# Nanobody design against a Streptomyces FCD domain-containing protein

Target sequence: MAAADAVRRVRRLAEVDPDAHQERLARALAHSAKISLDAGHDLRTALSAVAEAEELYLILAEESRSNIAAYAPYFQTALDLHADILEPLGRTTEAGALRRLRRTGDPTEVRRMILRGR

Starting nanobody (VHH): QVQLQESGGGLVQPGGSLRLSCAASGLISIIWSMGWFRQAPGKEREFVAMIFRRVGRTDYADSVKGRFTISRDNGKNTVYLQMDSLKPEDTAVYYCAAELNPLIPFREGQGELSWGQGTQVTVSS

In silico complex, binder last:
Amino acid sequence: MAAADAVRRVRRLAEVDPDAHQERLARALAHSAKISLDAGHDLRTALSAVAEAEELYLILAEESRSNIAAYAPYFQTALDLHADILEPLGRTTEAGALRRLRRTGDPTEVRRMILRGR
Amino acid sequence: QVQLQESGGGLVQPGGSLRLSCAASGLISIIWSMGWFRQAPGKEREFVAMIFRRVGRTDYADSVKGRFTISRDNGKNTVYLQMDSLKPEDTAVYYCAAELNPLIPFREGQGELSWGQGTQVTVSS
Repeated sequence: MAAADAVRRVRRLAEVDPDAHQERLARALAHSAKISLDAGHDLRTALSAVAEAEELYLILAEESRSNIAAYAPYFQTALDLHADILEPLGRTTEAGALRRLRRTGDPTEVRRMILRGR
Repeated sequence: QVQLQESGGGLVQPGGSLRLSCAASGLISIIWSMGWFRQAPGKEREFVAMIFRRVGRTDYADSVKGRFTISRDNGKNTVYLQMDSLKPEDTAVYYCAAELNPLIPFREGQGELSWGQGTQVTVSS
């Protein structure tokens, strides 16, 4: 309940001013997804929320070159959460792909290195 | 494994419009972003446009900004490139690409990308 309300409030703000609120939205989405996973219900909504949070963290890492390292742990946690949500949904091939990505390193750190060299 | 199928290329006069489509199939759940590159004869392949699959945030090459618009369908496995105010300089083979691993930004064209076969766009009188 409280987590879903937070997502709705922040989403309205982010629709008007994404740059000011997209980090807050990413955190709210990930938190909401974790609560749903722990409760064992609303897993399809949780799946959508965590996937959106992942993409927001990638966007934040790319736009904030000086703070790429600050978002890497959040992206990594979101990948783990995403895979954890896919498992009870029976979507193990997709979960496996996300866990492989997680093991191949920190994609936001690799992106930072590429962007820095431009 | 992801397969991409482009369509919509063709011959058009300067100032005209075309709409390209790219449909993804296979293991589409692992696609992070989709977009377009182009390659004119004798030139290097260059970034045109991209869209993140879920957030819908877009990015464009400066040369097409304001003239081209990338969008996606509700299922997020087909992307479109609306090309307006076409110029002879837009003549190229247009390639759809899908990013399967976000280790390298899409616009670099060097990461783990799946590629379509290409569709020719020709802008000529």

The site is a largely helical surface of the target, where acidic E54, E55 and E94 lie among hydrophobic L58, I59, L98 and L101, with R111 and R118 toward the C-terminus. All three nanobody CDR loops reach it. Numbering is sequential along each chain rather than by an antibody scheme, and mutations always refer to the binder. No experiments stand behind these structures or binding outcomes; all are predictions.

## 1. F106Y/R107F

Put simply, F106Y/R107F is predicted to make this binder hold the target far less tightly. In CDR3, F106 has no steady contact, while R107 lies against target R118. Removing that like-charge pairing might seem helpful, but the variant cannot be placed reliably, and the old contacts do not explain the loss.

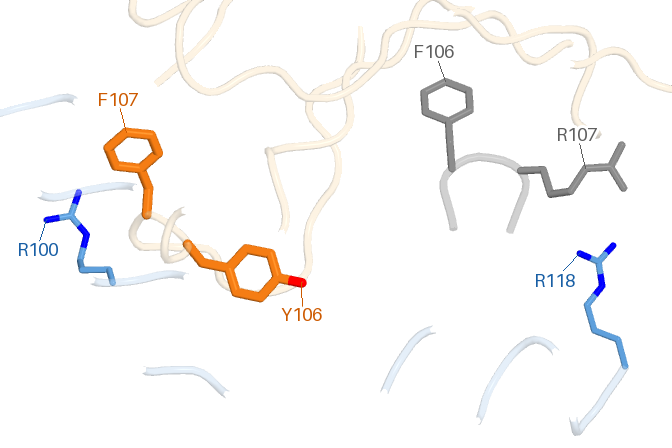
F106Y/R107F overlaid on the earlier pose near target R100 and R118, with old side chains gray, new ones orange and target residues blue. Dashes in these pictures mark polar contacts in a single prediction; some don't hold up in repeat predictions, and the text doesn't count them.

## 2. L103D/P105H

L103D/P105H probably gives a much worse binder. In CDR3, L103 touches target P107 and V110 and shares a backbone hydrogen bond with R111; binder P105 rests against target R111 and I114. No dependable pose emerges. A charge in place of leucine may suit these nonpolar neighbors poorly, though losing the rigid proline could also matter.

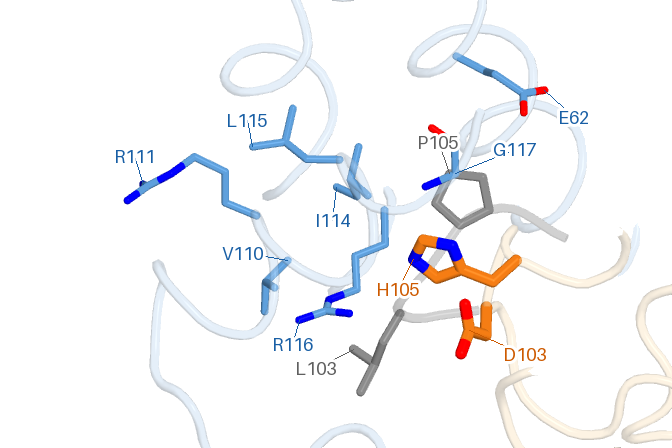
L103D/P105H with target V110, R111 and I114.

## 3. V55M/E108Y

V55M/E108Y seems to diminish predicted affinity. Binder V55, in CDR2, fits against target E55, L56 and I59, while binder E108, in CDR3, touches target I114 and forms a salt bridge with R118. The variant's placement is uncertain. Methionine may be too long for the valine's niche, and tyrosine cannot keep the salt bridge.

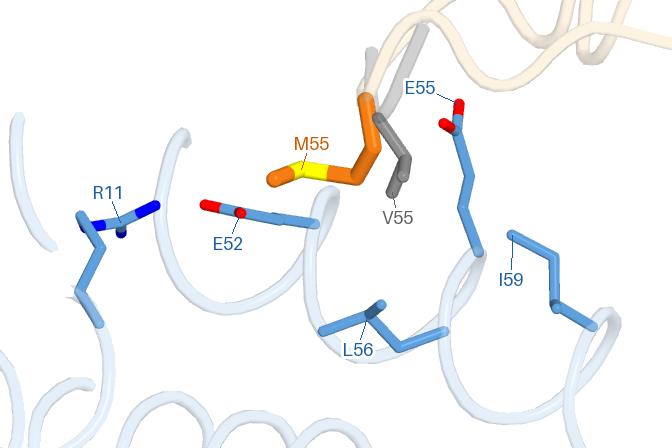
V55M overlaid on the earlier pose near target E55, L56 and I59.

## 4. W32V/N101S

W32V/N101S: a worse binder in the model. W32, in CDR1, spreads across target E54, L58, L79 and L98, whereas binder N101, in CDR3, only grazes target L101. The binding mode becomes unclear. Losing the broad indole ring is the likelier cause, but neither mutation is tested alone.

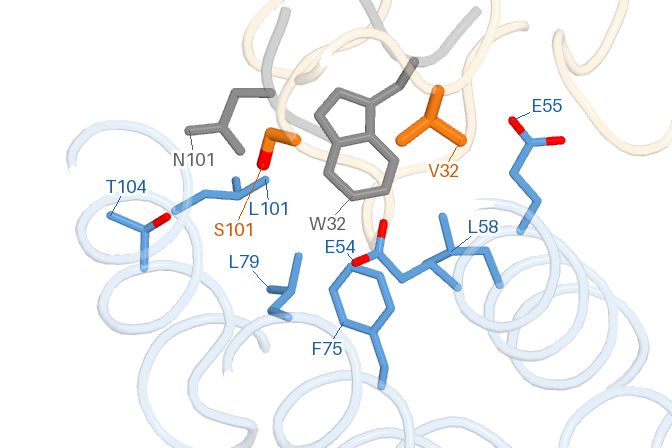
W32V/N101S with target E54, L58, F75, L79 and L101.

## 5. L103R/P105G

The expected consequence of L103R/P105G is greatly weakened binding, and the model finds no convincing pose. Arginine brings a charge to the position beside target P107 and V110, while glycine removes the ring that meets target R111 and I114. With round 2, this suggests that binder position 103 dislikes either charge, although the proline changes both times.

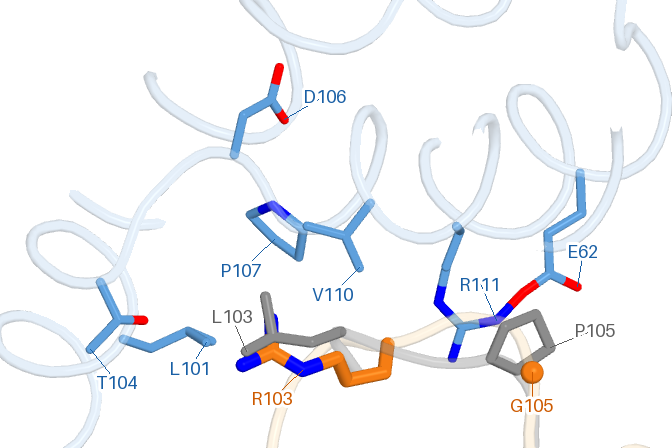
L103R/P105G overlaid on the earlier pose near target P107, V110 and R111.

## 6. F52R/P105G

With F52R/P105G, the binder is predicted to stick about as well as before. In CDR2, arginine trades the phenylalanine's contacts with target E55 and I59 for a salt bridge to E62. Binder G105 has no steady contact. Tolerance of glycine here points toward L103R as the problem in round 5, unless the new salt bridge masks a loss. The starting design remains the running best.

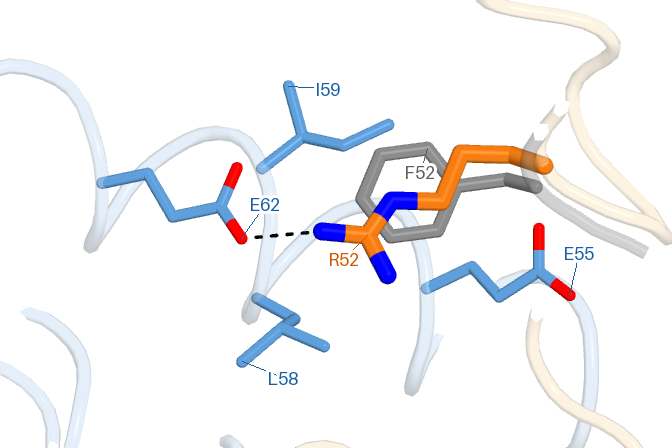
F52R with target E55, L58, I59 and E62.

## 7. Q110K

Q110K probably gives a better binder, according to the model. Neither side chain at this CDR3 position steadily touches the target, so direct contacts do not explain the gain. Q110K joins the running best, whose modelled contacts differ somewhat from the start.

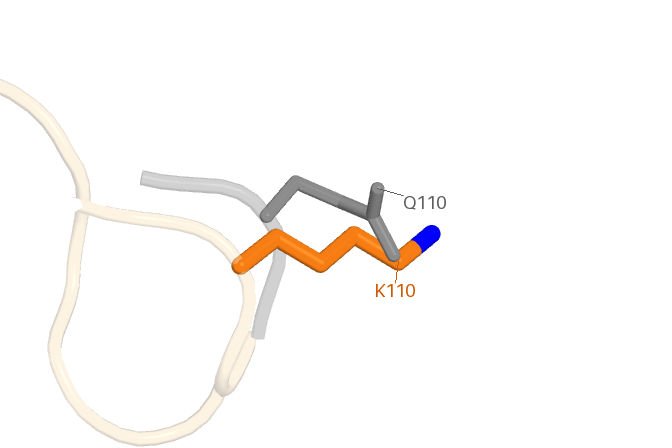
Q110K, with no target residue close enough to be drawn.

## 8. R53E/R57K

R53E/R57K seems to reduce predicted affinity sharply. In CDR2, position 53 just brushes target E55 before and after, while K57 keeps the contact with target I59 and adds a salt bridge to E63. Binder W32 gains target F75 but loses its hydrogen bond to E54, and binder S29 loses contact with target E94. Reversing a charge beside this acidic surface plausibly costs more than the salt bridge returns.

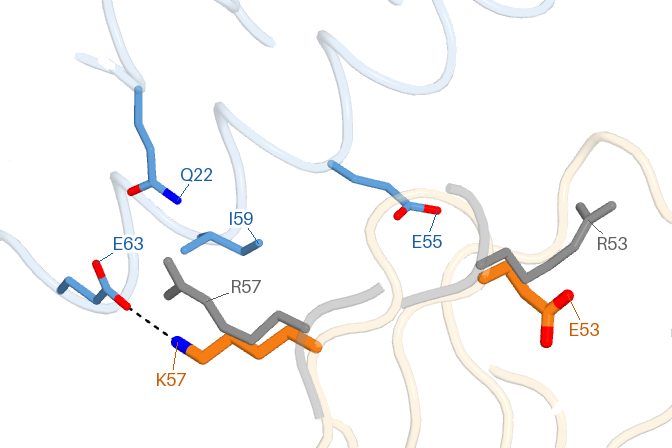
R53E/R57K with target Q22, E55, I59 and E63.

## 9. R54N

R54N: a worse binder by prediction. Binder R54, in CDR2, lies along target A51, E52 and E55. Asparagine keeps the backbone hydrogen bond to E55 and adds another hydrogen bond to it, but no longer reaches A51. Arginine's length and positive charge probably suit this acidic stretch better.

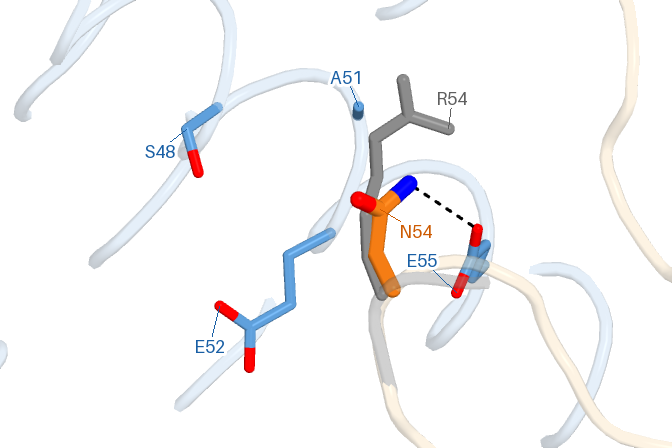
R54N with target A51, E52 and E55.

## 10. F52W

The computed consequence of F52W is roughly preserved binding. The larger CDR2 ring keeps target E55 and I59 and also reaches L58. The site apparently has room for it, but the added contact brings no clear benefit, and the running best is unchanged.

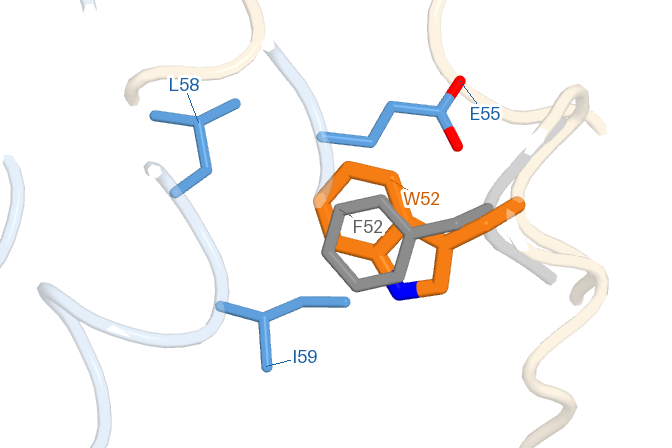
F52W with target E55, L58 and I59.

## 11. L27K/P105Y

Put simply, L27K/P105Y is expected to make this binder stick far less tightly. L27, in CDR1, rests against target T93 and E94, and binder P105 now only skims target M113. The variant has no trustworthy placement. Lysine may disrupt the leucine's packing, or tyrosine may reshape CDR3; this round cannot separate them.

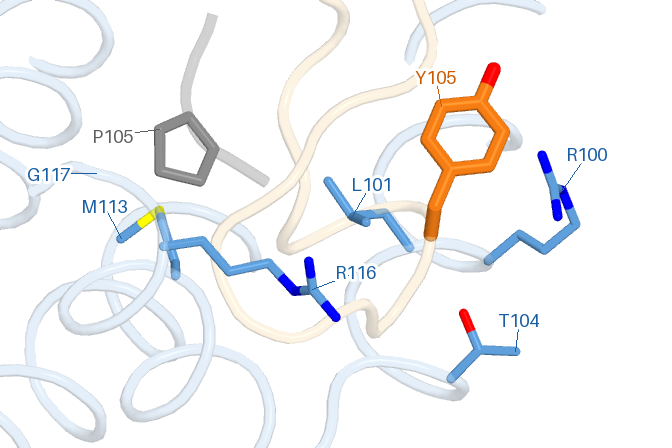
P105Y overlaid on the earlier pose near target M113, R116 and G117.

## 12. L103F/E108D

L103F/E108D is probably an improvement in predicted binding. In CDR3, F103 keeps the leucine's contacts with target F75 and V110 and adds L58. Position 108 stays marginal, shifting from target R116 and G117 to R118. Binder W32 also gains target E55 and F75. Fuller occupation of the hydrophobic patch is a plausible explanation, though the two mutations are not separated. Both enter the running best.

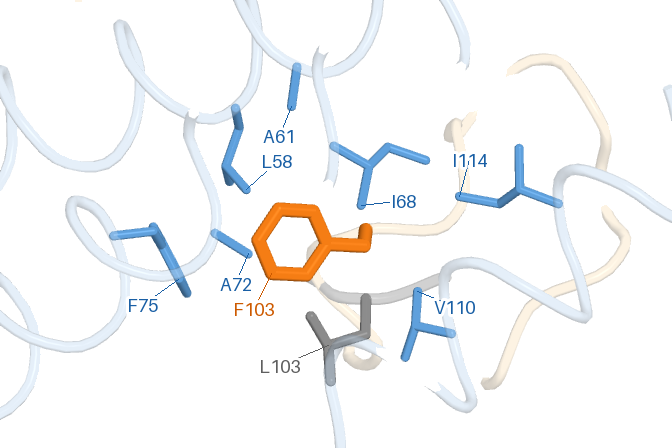
L103F with target L58, F75 and V110.

## 13. F103I

F103I seems to diminish modelled affinity greatly. Isoleucine keeps target V110 but loses L58 and F75. Binder N101 gains target L101, while binder S29 and W32 lose target E94 and E55, respectively. Hydrophobicity alone appears insufficient: isoleucine, branched close to the backbone, may lack the reach that lets leucine and phenylalanine meet target F75.

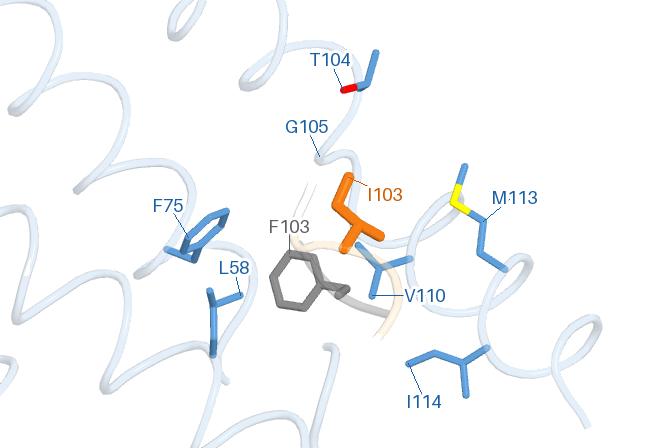
F103I with target L58, F75 and V110.

## 14. L27N

L27N: a much worse binder, as computed. This CDR1 position exchanges contact with target T93 for E94, and binder V55 loses its packing against target E55. These small shifts hardly explain so large a drop. Together with round 11, it suggests that a nonpolar side chain matters here, perhaps by supporting the loop's shape.

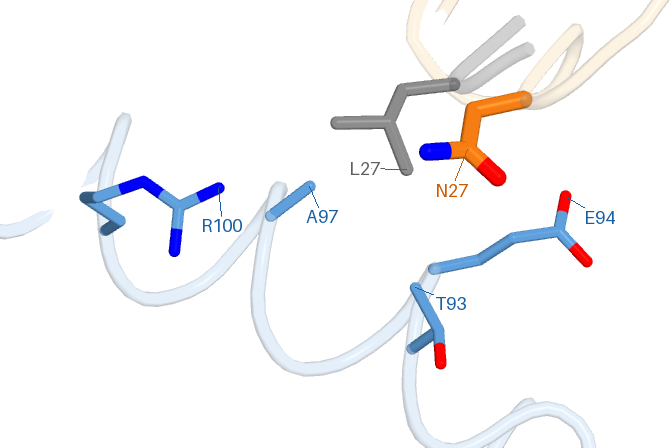
L27N with target T93, E94 and A97.

## 15. F52W/E99N

The predicted consequence of F52W/E99N is strengthened binding. Binder W52 retains target E55 and I59 and adds L58 and E62. Position 99, in CDR3, has no steady contact either way. Binder R57 gains a hydrogen bond to target Q22 and binder I104 meets target I114, while binder V55 loses packing against target E55. F52W alone was neutral in round 10, so the gain could reflect E99N, the changed CDR3 background or their combination. Both mutations are kept.

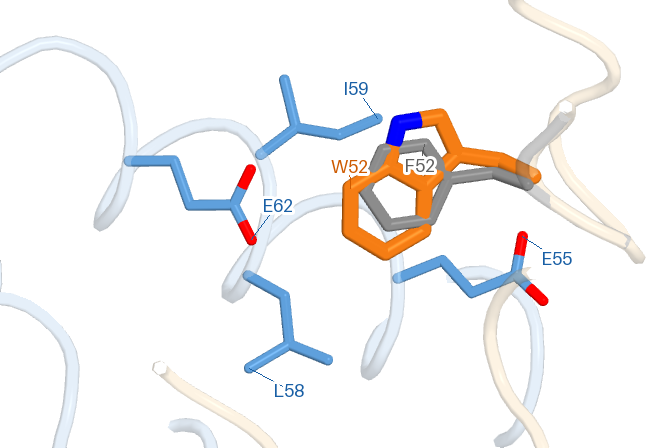
F52W with target E55, L58, I59 and E62.

## What this target wants from a binder

The best design carries F52W/E99N/L103F/E108D/Q110K. It is predicted to bind far better than the start, and its interface is modelled with confidence.

Final sequence: QVQLQESGGGLVQPGGSLRLSCAASGLISIIWSMGWFRQAPGKEREFVAMIWRRVGRTDYADSVKGRFTISRDNGKNTVYLQMDSLKPEDTAVYYCAANLNPFIPFRDGKGELSWGQGTQVTVSS

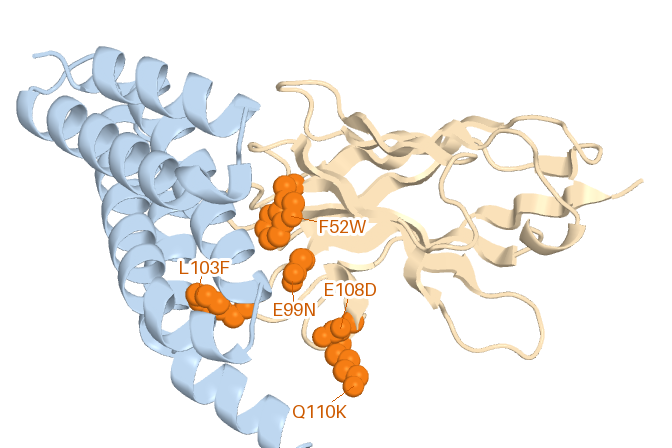
The whole final complex, with the target pale blue, the binder pale orange and side chains that differ from the start as orange spheres.

The predictions favor large aromatics over the target's hydrophobic center. Binder W32 covers target L58, F75, L79, L98 and L101 and hydrogen-bonds to E54. Binder F103 sits among target L58, A61, I68, A72, F75 and P107, with binder P102 and I104 adding nonpolar contacts nearby. Position 52 is more permissive, with tryptophan spanning target E55 to E62.

Around that center, the predictions favor a positively charged CDR2. The backbones of binder R53, R54 and V55 hydrogen-bond to target E55, and binder R57 bonds to target Q22. In CDR1, L27 and I30 provide nonpolar contact with target A97, while S29 hydrogen-bonds to target E94.

The clearest changes to avoid are isoleucine at binder position 103 and asparagine at 27 or 54. Charge at 103, acid at 53 and a small residue at 32 also look unfavorable, though each is tested only in a pair. An extra hydrogen bond or salt bridge does not guarantee better predicted binding, and a position without target contact, such as binder 110, can still matter.